# Designing a minibinder for a Pseudomonas DUF3077 protein

The target is a DUF3077 domain-containing protein from Pseudomonas.

Target sequence: MTDSASAKTTGFTPLIYCDDQPLFYVSAGIPVDVALAKASDLLSLSKAFAQDAAFHRGTDRHAWAAYYFAAMGKAVLDDVMKAVTPRPKPRN

Starting binder: SEVISEEEYERKERRADEIAERAEEEGEESLSLEEIVEYALTLSDVYAYLIANWDEVARRRRAQ

Every structure and binding outcome here is computed, not measured.

## The binder's loop and second helix

Q: The starting binder has no reliably modelled position on the target, so its contacts are unknown. What comes of changing its glutamate 28 to histidine, leucine 41 to serine and leucine 43 to histidine?

A: The variant ranks worse. It cannot be placed reliably either, so contacts offer no explanation.

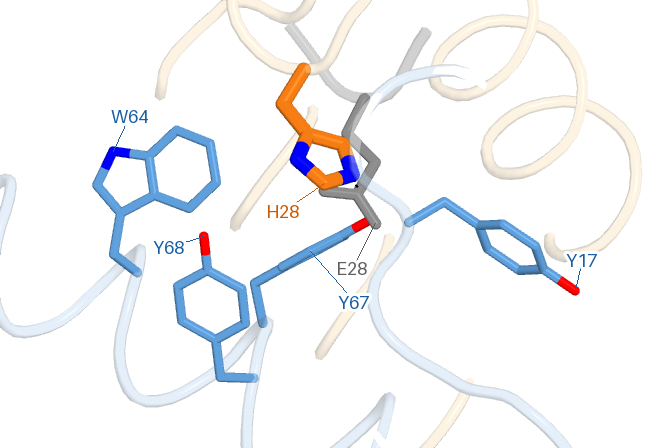
Glutamate 28 to histidine, with the old side chain gray, the new one orange, and target Tyr17, Trp64, Tyr67 and Tyr68 blue. Each close-up shows one of several predicted models, with close polar atoms joined by dashes; the discussion ignores those that don't recur across predictions.

Q: What about glutamate 29 to aspartate, in the binder's loop?

A: The ranking is essentially unchanged, and the starting design stays. Asp29 keeps the negative charge and finds no consistent partner.

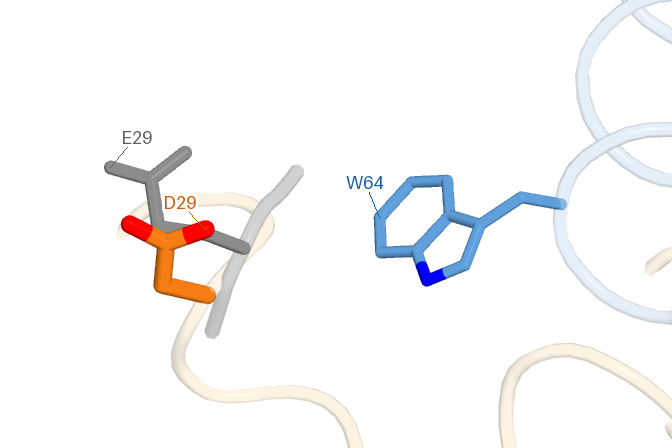
Glutamate 29 to aspartate, with target Trp64.

Q: How do leucine 43 to glycine and arginine 61 to phenylalanine, both in the second helix, fare?

A: They are predicted to destabilize the complex, whose arrangement remains uncertain. Glycine may weaken the helix, but no contacts are available to explain the result.

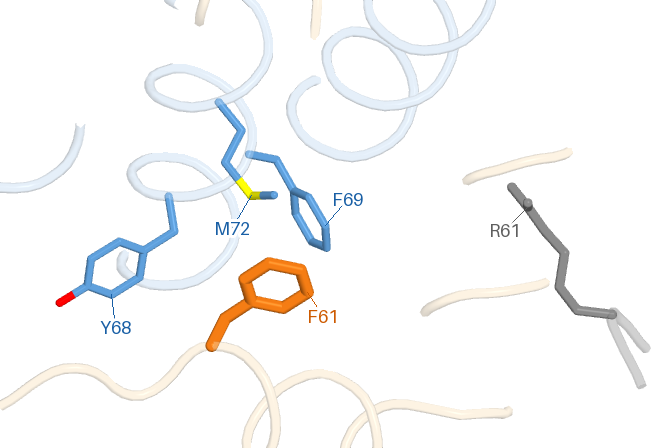
Arginine 61 to phenylalanine, with the old binder laid onto the new pose beside target Tyr68, Phe69 and Met72.

Q: What happens where the loop meets that helix, with glutamate 28 to proline, leucine 33 to aspartate and isoleucine 36 to valine?

A: This variant ranks far better and becomes the running best. Pro28 now rests against target Tyr67, Val36 meets target Ala66 and Tyr67, and Asp33 grazes target Ala63. Proline may stiffen the loop while giving the aromatic ring a nonpolar partner, and valine may fit where isoleucine is too large. Their separate effects are unknown.

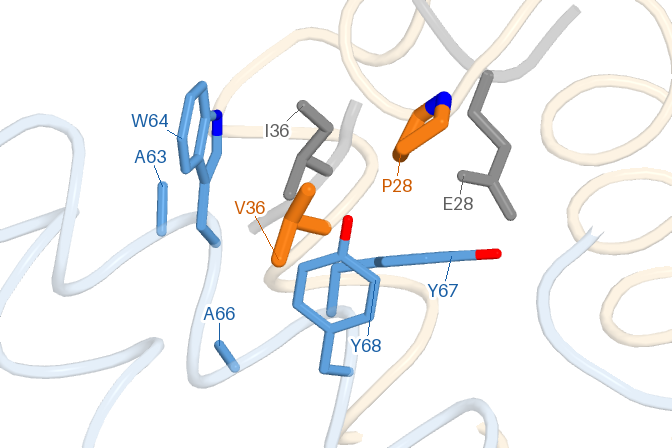
Isoleucine 36 to valine and glutamate 28 to proline, with target Trp64, Ala66 and Tyr67.

Q: Binder Asp33 and Ser44 only brush target Ala63 and Lys47, respectively. What follows from aspartate 33 to leucine and serine 44 to aspartate?

A: The pair is expected to enhance affinity and is carried forward. The restored Leu33 contacts target Ala53, Asp44 forms a salt bridge with target Lys47, and binder Leu50 gains target Leu77. Both nonpolar contact and charge pairing plausibly contribute.

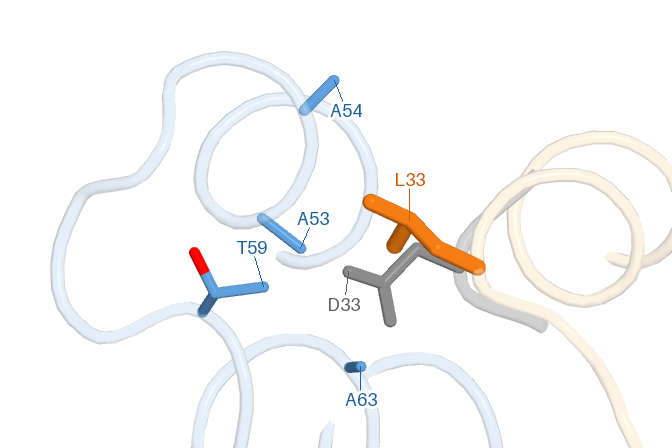
Aspartate 33 to leucine, with target Ala53, Ala54, Thr59 and Ala63.

## Around target Lys74

Q: Ala20, in the binder's first helix, touches target Lys74. Does alanine 20 to serine matter?

A: The ranking hardly moves, so alanine stays. Ser20 touches the same lysine, suggesting that either small side chain fits.

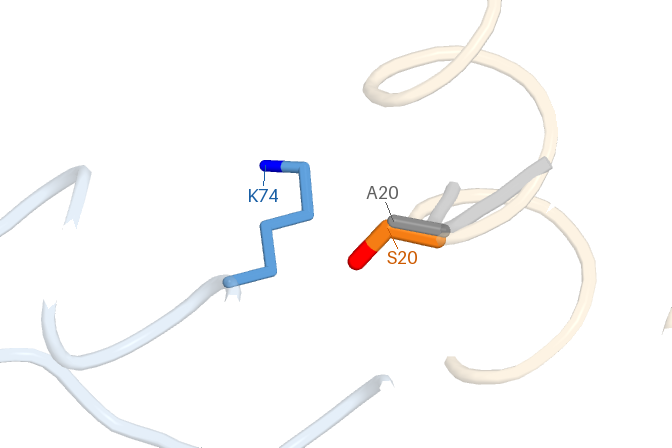
Alanine 20 to serine, with target Lys74.

Q: Binder Leu43 lies against the target's Leu43, Ala70 and Lys74. What does leucine 43 to methionine do?

A: Predicted affinity is about the same, and leucine is retained. Met43 loses target Ala70 but keeps the other partners, while binder Val36 gains target Ala63 and binder Arg62 gains target Thr85. A flexible hydrophobic chain seems an adequate stand-in.

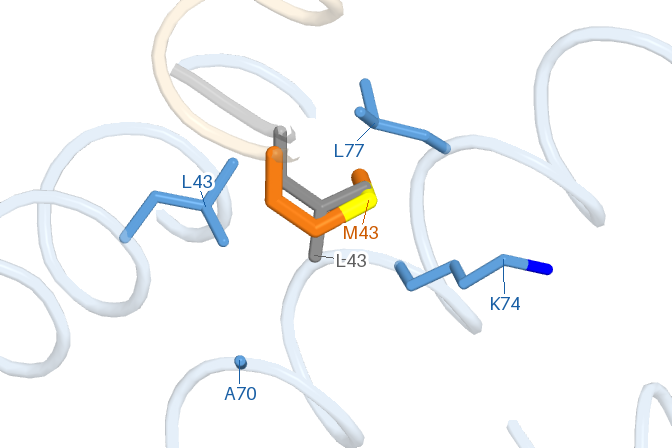
Leucine 43 to methionine, with target Leu43, Ala70, Lys74 and Leu77.

## The surface around target Trp64 and Tyr67

Q: Binder Pro28 contacts target Trp64 and Tyr67, and binder Ala40 faces target Ser46 and Lys47. How do proline 28 to valine and alanine 40 to leucine compare?

A: They rank far worse. Val28 adds target Tyr68 and Leu40 adds target Ala70, but binder Ala20, Leu50 and Trp54 lose target Lys74, Leu77 and Leu36, respectively. The added bulk may lever distant parts of the interface apart.

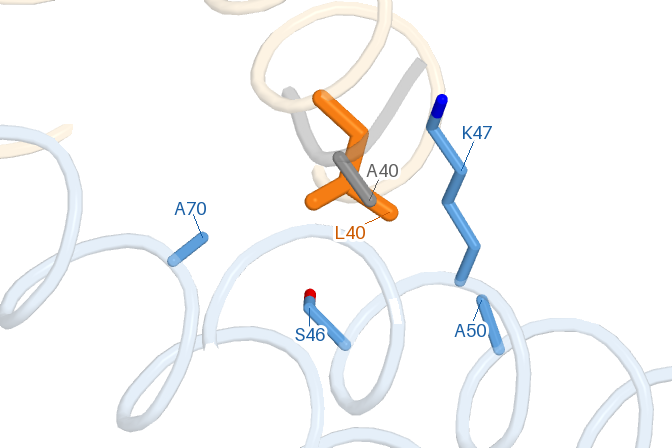
Alanine 40 to leucine, with target Ser46, Lys47, Ala50 and Ala70.

Q: With Pro28 on that aromatic pair, binder Leu33 touches target Ala53 and binder Ile51 touches target Met1. What about proline 28 to isoleucine, leucine 33 to phenylalanine and isoleucine 51 to valine?

A: Reduced affinity is expected. On the target, Ile28 trades Trp64 for Tyr68, Phe33 moves to Asp60 and Ala63, and Val51 has no lasting partner. Binder Glu29 also loses Trp64, so the loop may sit less snugly.

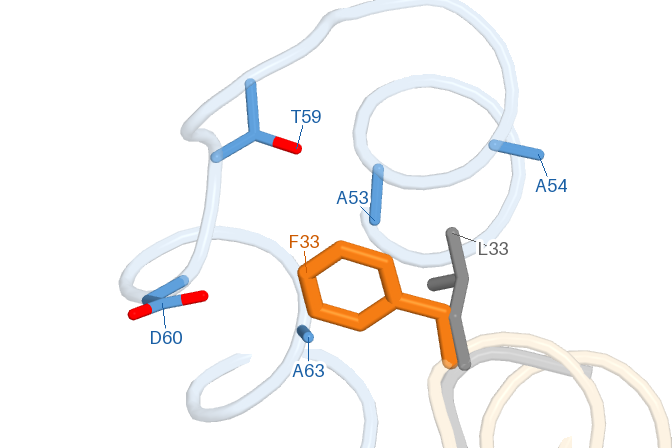
Leucine 33 to phenylalanine, with target Ala53, Asp60 and Ala63.

Q: Binder Val36 sits against target Ala66 and Tyr67. What is the effect of valine 36 to tyrosine?

A: It is predicted to destabilize the complex greatly. Tyr36 keeps only Tyr67, and binder Leu31 and Tyr39 both lose that target residue. Despite some new contacts elsewhere, the large ring probably crowds a spot suited to a compact side chain.

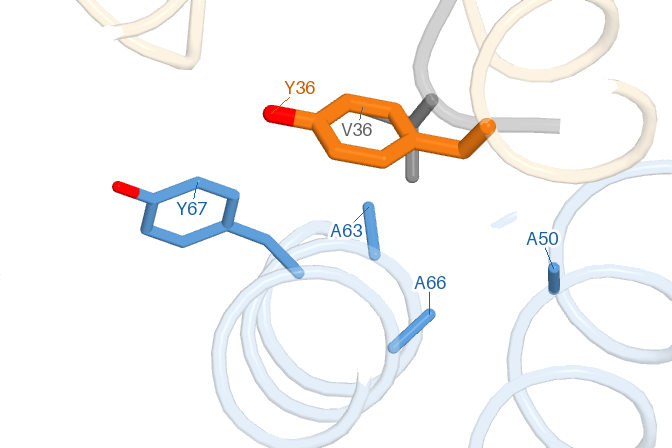
Valine 36 to tyrosine, with target Ala50, Ala63, Ala66 and Tyr67.

Q: Binder Ala23 and Tyr39 share target Tyr67, while binder Tyr39 and Leu43 share target Ala70 and Lys74. What comes of alanine 23 to leucine, tyrosine 39 to glutamate and leucine 43 to isoleucine?

A: The variant ranks far worse and has no dependable placement. Putting a charge on a largely nonpolar patch is one possible cause, though any of the three could contribute.

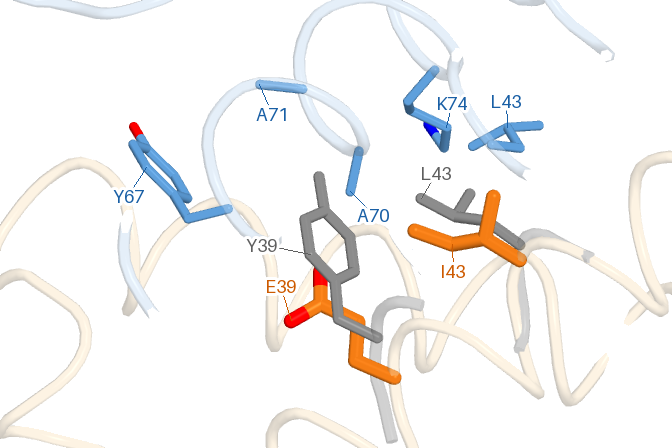
Leucine 43 to isoleucine and tyrosine 39 to glutamate, with target Leu43, Tyr67, Ala70 and Lys74.

Q: Binder Arg62 hydrogen-bonds to the backbone of target Val84 and touches target Pro86, far from Pro28's aromatic partners. How do proline 28 to leucine and arginine 62 to glutamine fare?

A: A large drop in affinity is predicted. Leu28 keeps both partners and adds target Tyr68, while Gln62 keeps the hydrogen bond but loses Pro86. These modest changes do not explain so large an effect.

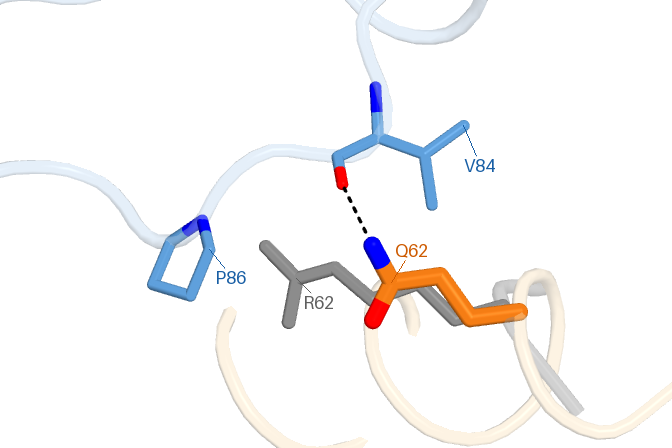
Arginine 62 to glutamine, with target Val84 and Pro86.

Q: Binder Val37 touches target Ala50, and binder Tyr39 spans target Tyr67, Ala70 and Lys74. What if proline 28 to leucine comes with valine 37 to leucine and tyrosine 39 to isoleucine?

A: This combination ranks worse than the running best. Leu28 again adds target Tyr68 and Leu37 adds target Gln51, but Ile39 retains only Tyr67. Losing tyrosine's reach or proline's rigidity may outweigh the additions.

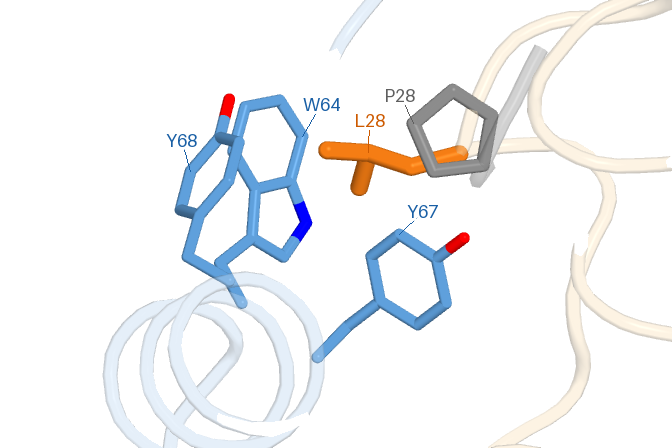
Proline 28 to leucine, with target Trp64, Tyr67 and Tyr68.

## The middle and far end of the second helix

Q: What does arginine 62 to leucine do alone, given that arginine's contacts with target Val84 and Pro86?

A: Predicted stability is about level, and arginine stays. Leu62 touches target Thr85 instead, so the hydrogen bond appears dispensable. That casts suspicion on Leu28 in the earlier pairing, although Gln62 is never tested alone.

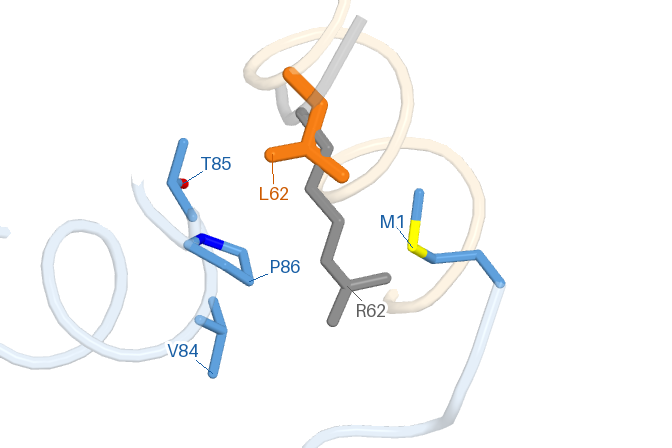
Arginine 62 to leucine, with target Val84, Thr85 and Pro86.

Q: And isoleucine 51 to valine alone, where the binder touches target Met1?

A: It ranks about the same and is not kept. The shorter Val51 makes no consistent contact, suggesting that touching Met1 contributes little.

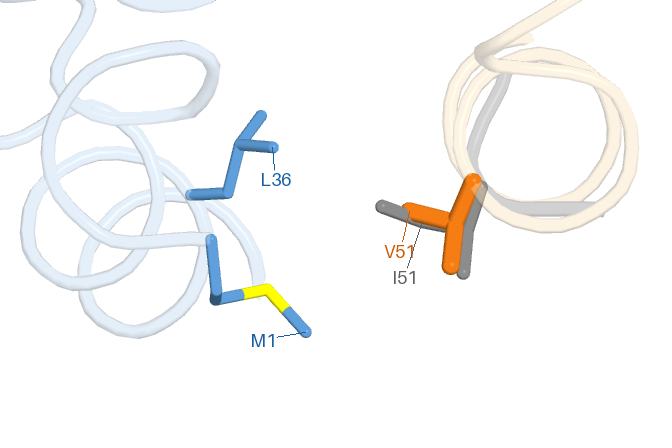
Isoleucine 51 to valine, with target Met1 and Leu36.

Q: Binder Tyr47 hydrogen-bonds to the backbone of target Leu36, Val36 meets target Ala66 and Tyr67, and Val57 skims target Met81. What follows from valine 36 to glutamate, tyrosine 47 to asparagine and valine 57 to tryptophan?

A: The set is predicted to destabilize the complex severely, and the binder shifts. Glu36 has no stable partner, Asn47 meets target Phe49, and Trp57 lands on target Asp41 and Leu45. Charge at position 36 or bulk at 57 could disfavor the earlier arrangement, but neither is isolated.

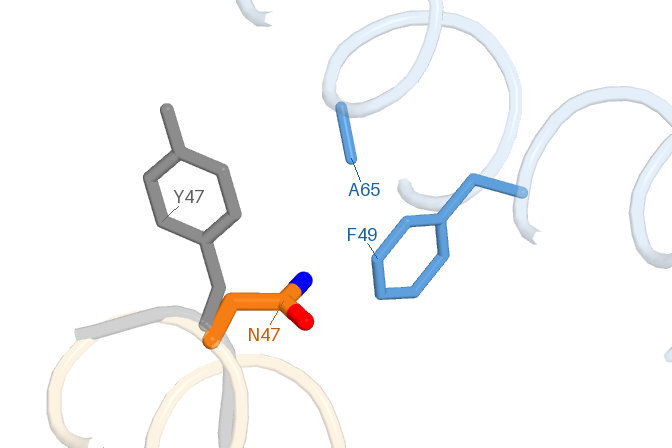
Tyrosine 47 to asparagine, with the old binder laid onto the new pose beside target Phe49 and Ala65.

Q: Binder Leu43 contacts target Leu43, Ala70 and Lys74, and binder Ile51 reaches target Met1. What about leucine 43 to lysine with isoleucine 51 to serine?

A: The variant ranks far worse, with no trustworthy docking position. Lysine would bring a positive charge onto a hydrophobic patch beside target Lys74, a likely mismatch.

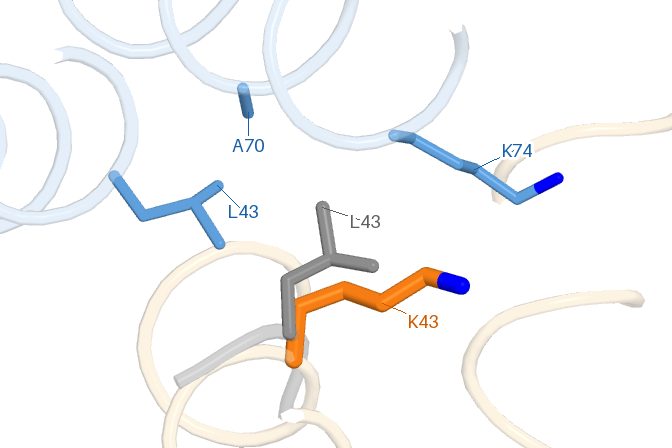
Leucine 43 to lysine, with the variant laid onto the earlier pose beside target Leu43, Ala70 and Lys74.

Q: Binder Tyr39 and Leu43 both meet target Ala70 and Lys74, while Arg62 bonds to target Val84. How do tyrosine 39 to glycine, leucine 43 to arginine and arginine 62 to glutamine compare?

A: They are expected to reduce affinity sharply, and placement is again uncertain. This fits a penalty for positive charge at position 43, though removing the tyrosine ring could matter as much.

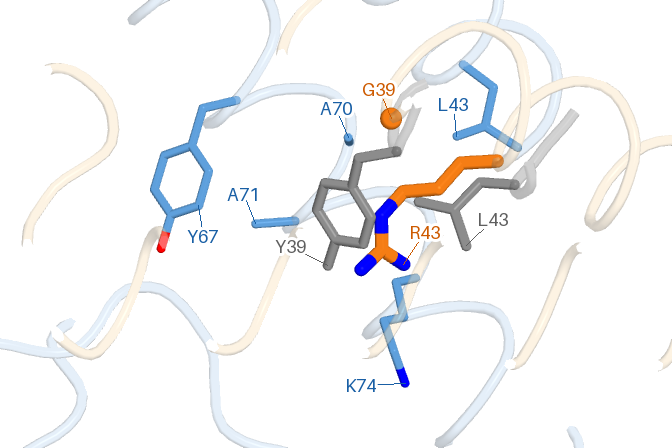
Leucine 43 to arginine and tyrosine 39 to glycine, with target Leu43, Tyr67, Ala70 and Lys74.

Q: Besides its hydrogen bond, binder Tyr47 leans on target Leu36, Ser40, Leu43 and Leu77. What does tyrosine 47 to asparagine do alone?

A: It is predicted to stabilize the complex and joins the running best. Asn47 keeps the bond to the Leu36 backbone and contacts target Ala39, Leu43 and Leu77. Binder Val46 takes over target Leu77 from Leu50, and binder Ile51 takes over target Leu36 from Trp54. Farther away, Leu33 gains target Ala54 and Glu24 loses target Tyr17. The smaller side chain may let the helix settle more closely, a benefit apparently masked by its earlier companions.

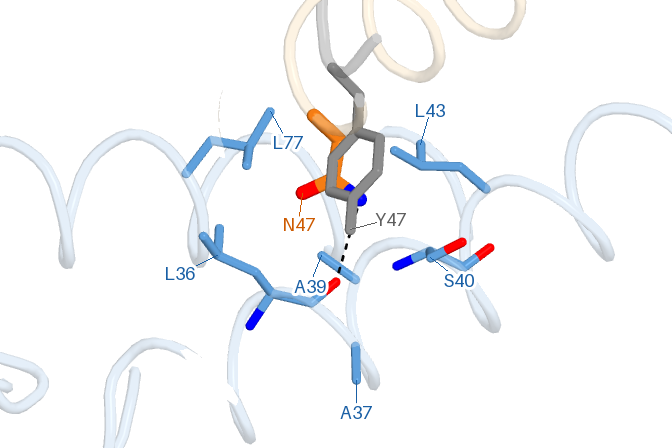
Tyrosine 47 to asparagine, with target Leu36, Ala39, Ser40, Leu43 and Leu77.

## The whole interface

The overall best design carries Pro28, Val36, Asp44 and Asn47. It ranks far better than the start and has a confidently predicted interface.

Final binder: SEVISEEEYERKERRADEIAERAEEEGPESLSLEEVVEYALTLDDVNAYLIANWDEVARRRRAQ

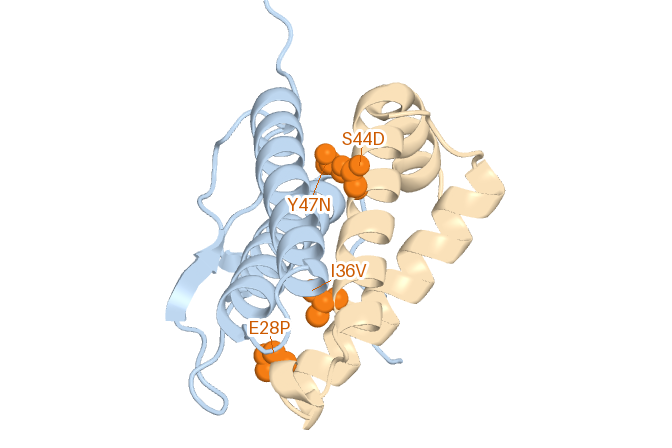
The final complex, with the target pale blue, the binder pale orange and side chains that differ from the start as orange spheres.

The predictions favor a long binder helix lying along the target's helices, with a loop covering target Trp64 and Tyr67. At the loop end, they favor proline at binder position 28 and compact nonpolar residues at 36 and 40. In the middle, they favor tyrosine at 39 and leucine or methionine at 43, near target Lys74. An acid at 44 pairs with target Lys47, and a small hydrogen-bonding residue at 47 reaches the backbone of target Leu36. The evidence for 28, 39, 40 and 44 comes only from combined substitutions. Binder Leu50 and Trp54, never varied, cover the hydrophobic surface around target Met81.

Binder positions 20, 29, 51 and 62 tolerate the single substitutions tried. The predictions disfavor a large ring at 36, along with variants that replace Pro28 or Tyr39, enlarge Ala40, or put a charge at 36 or 43.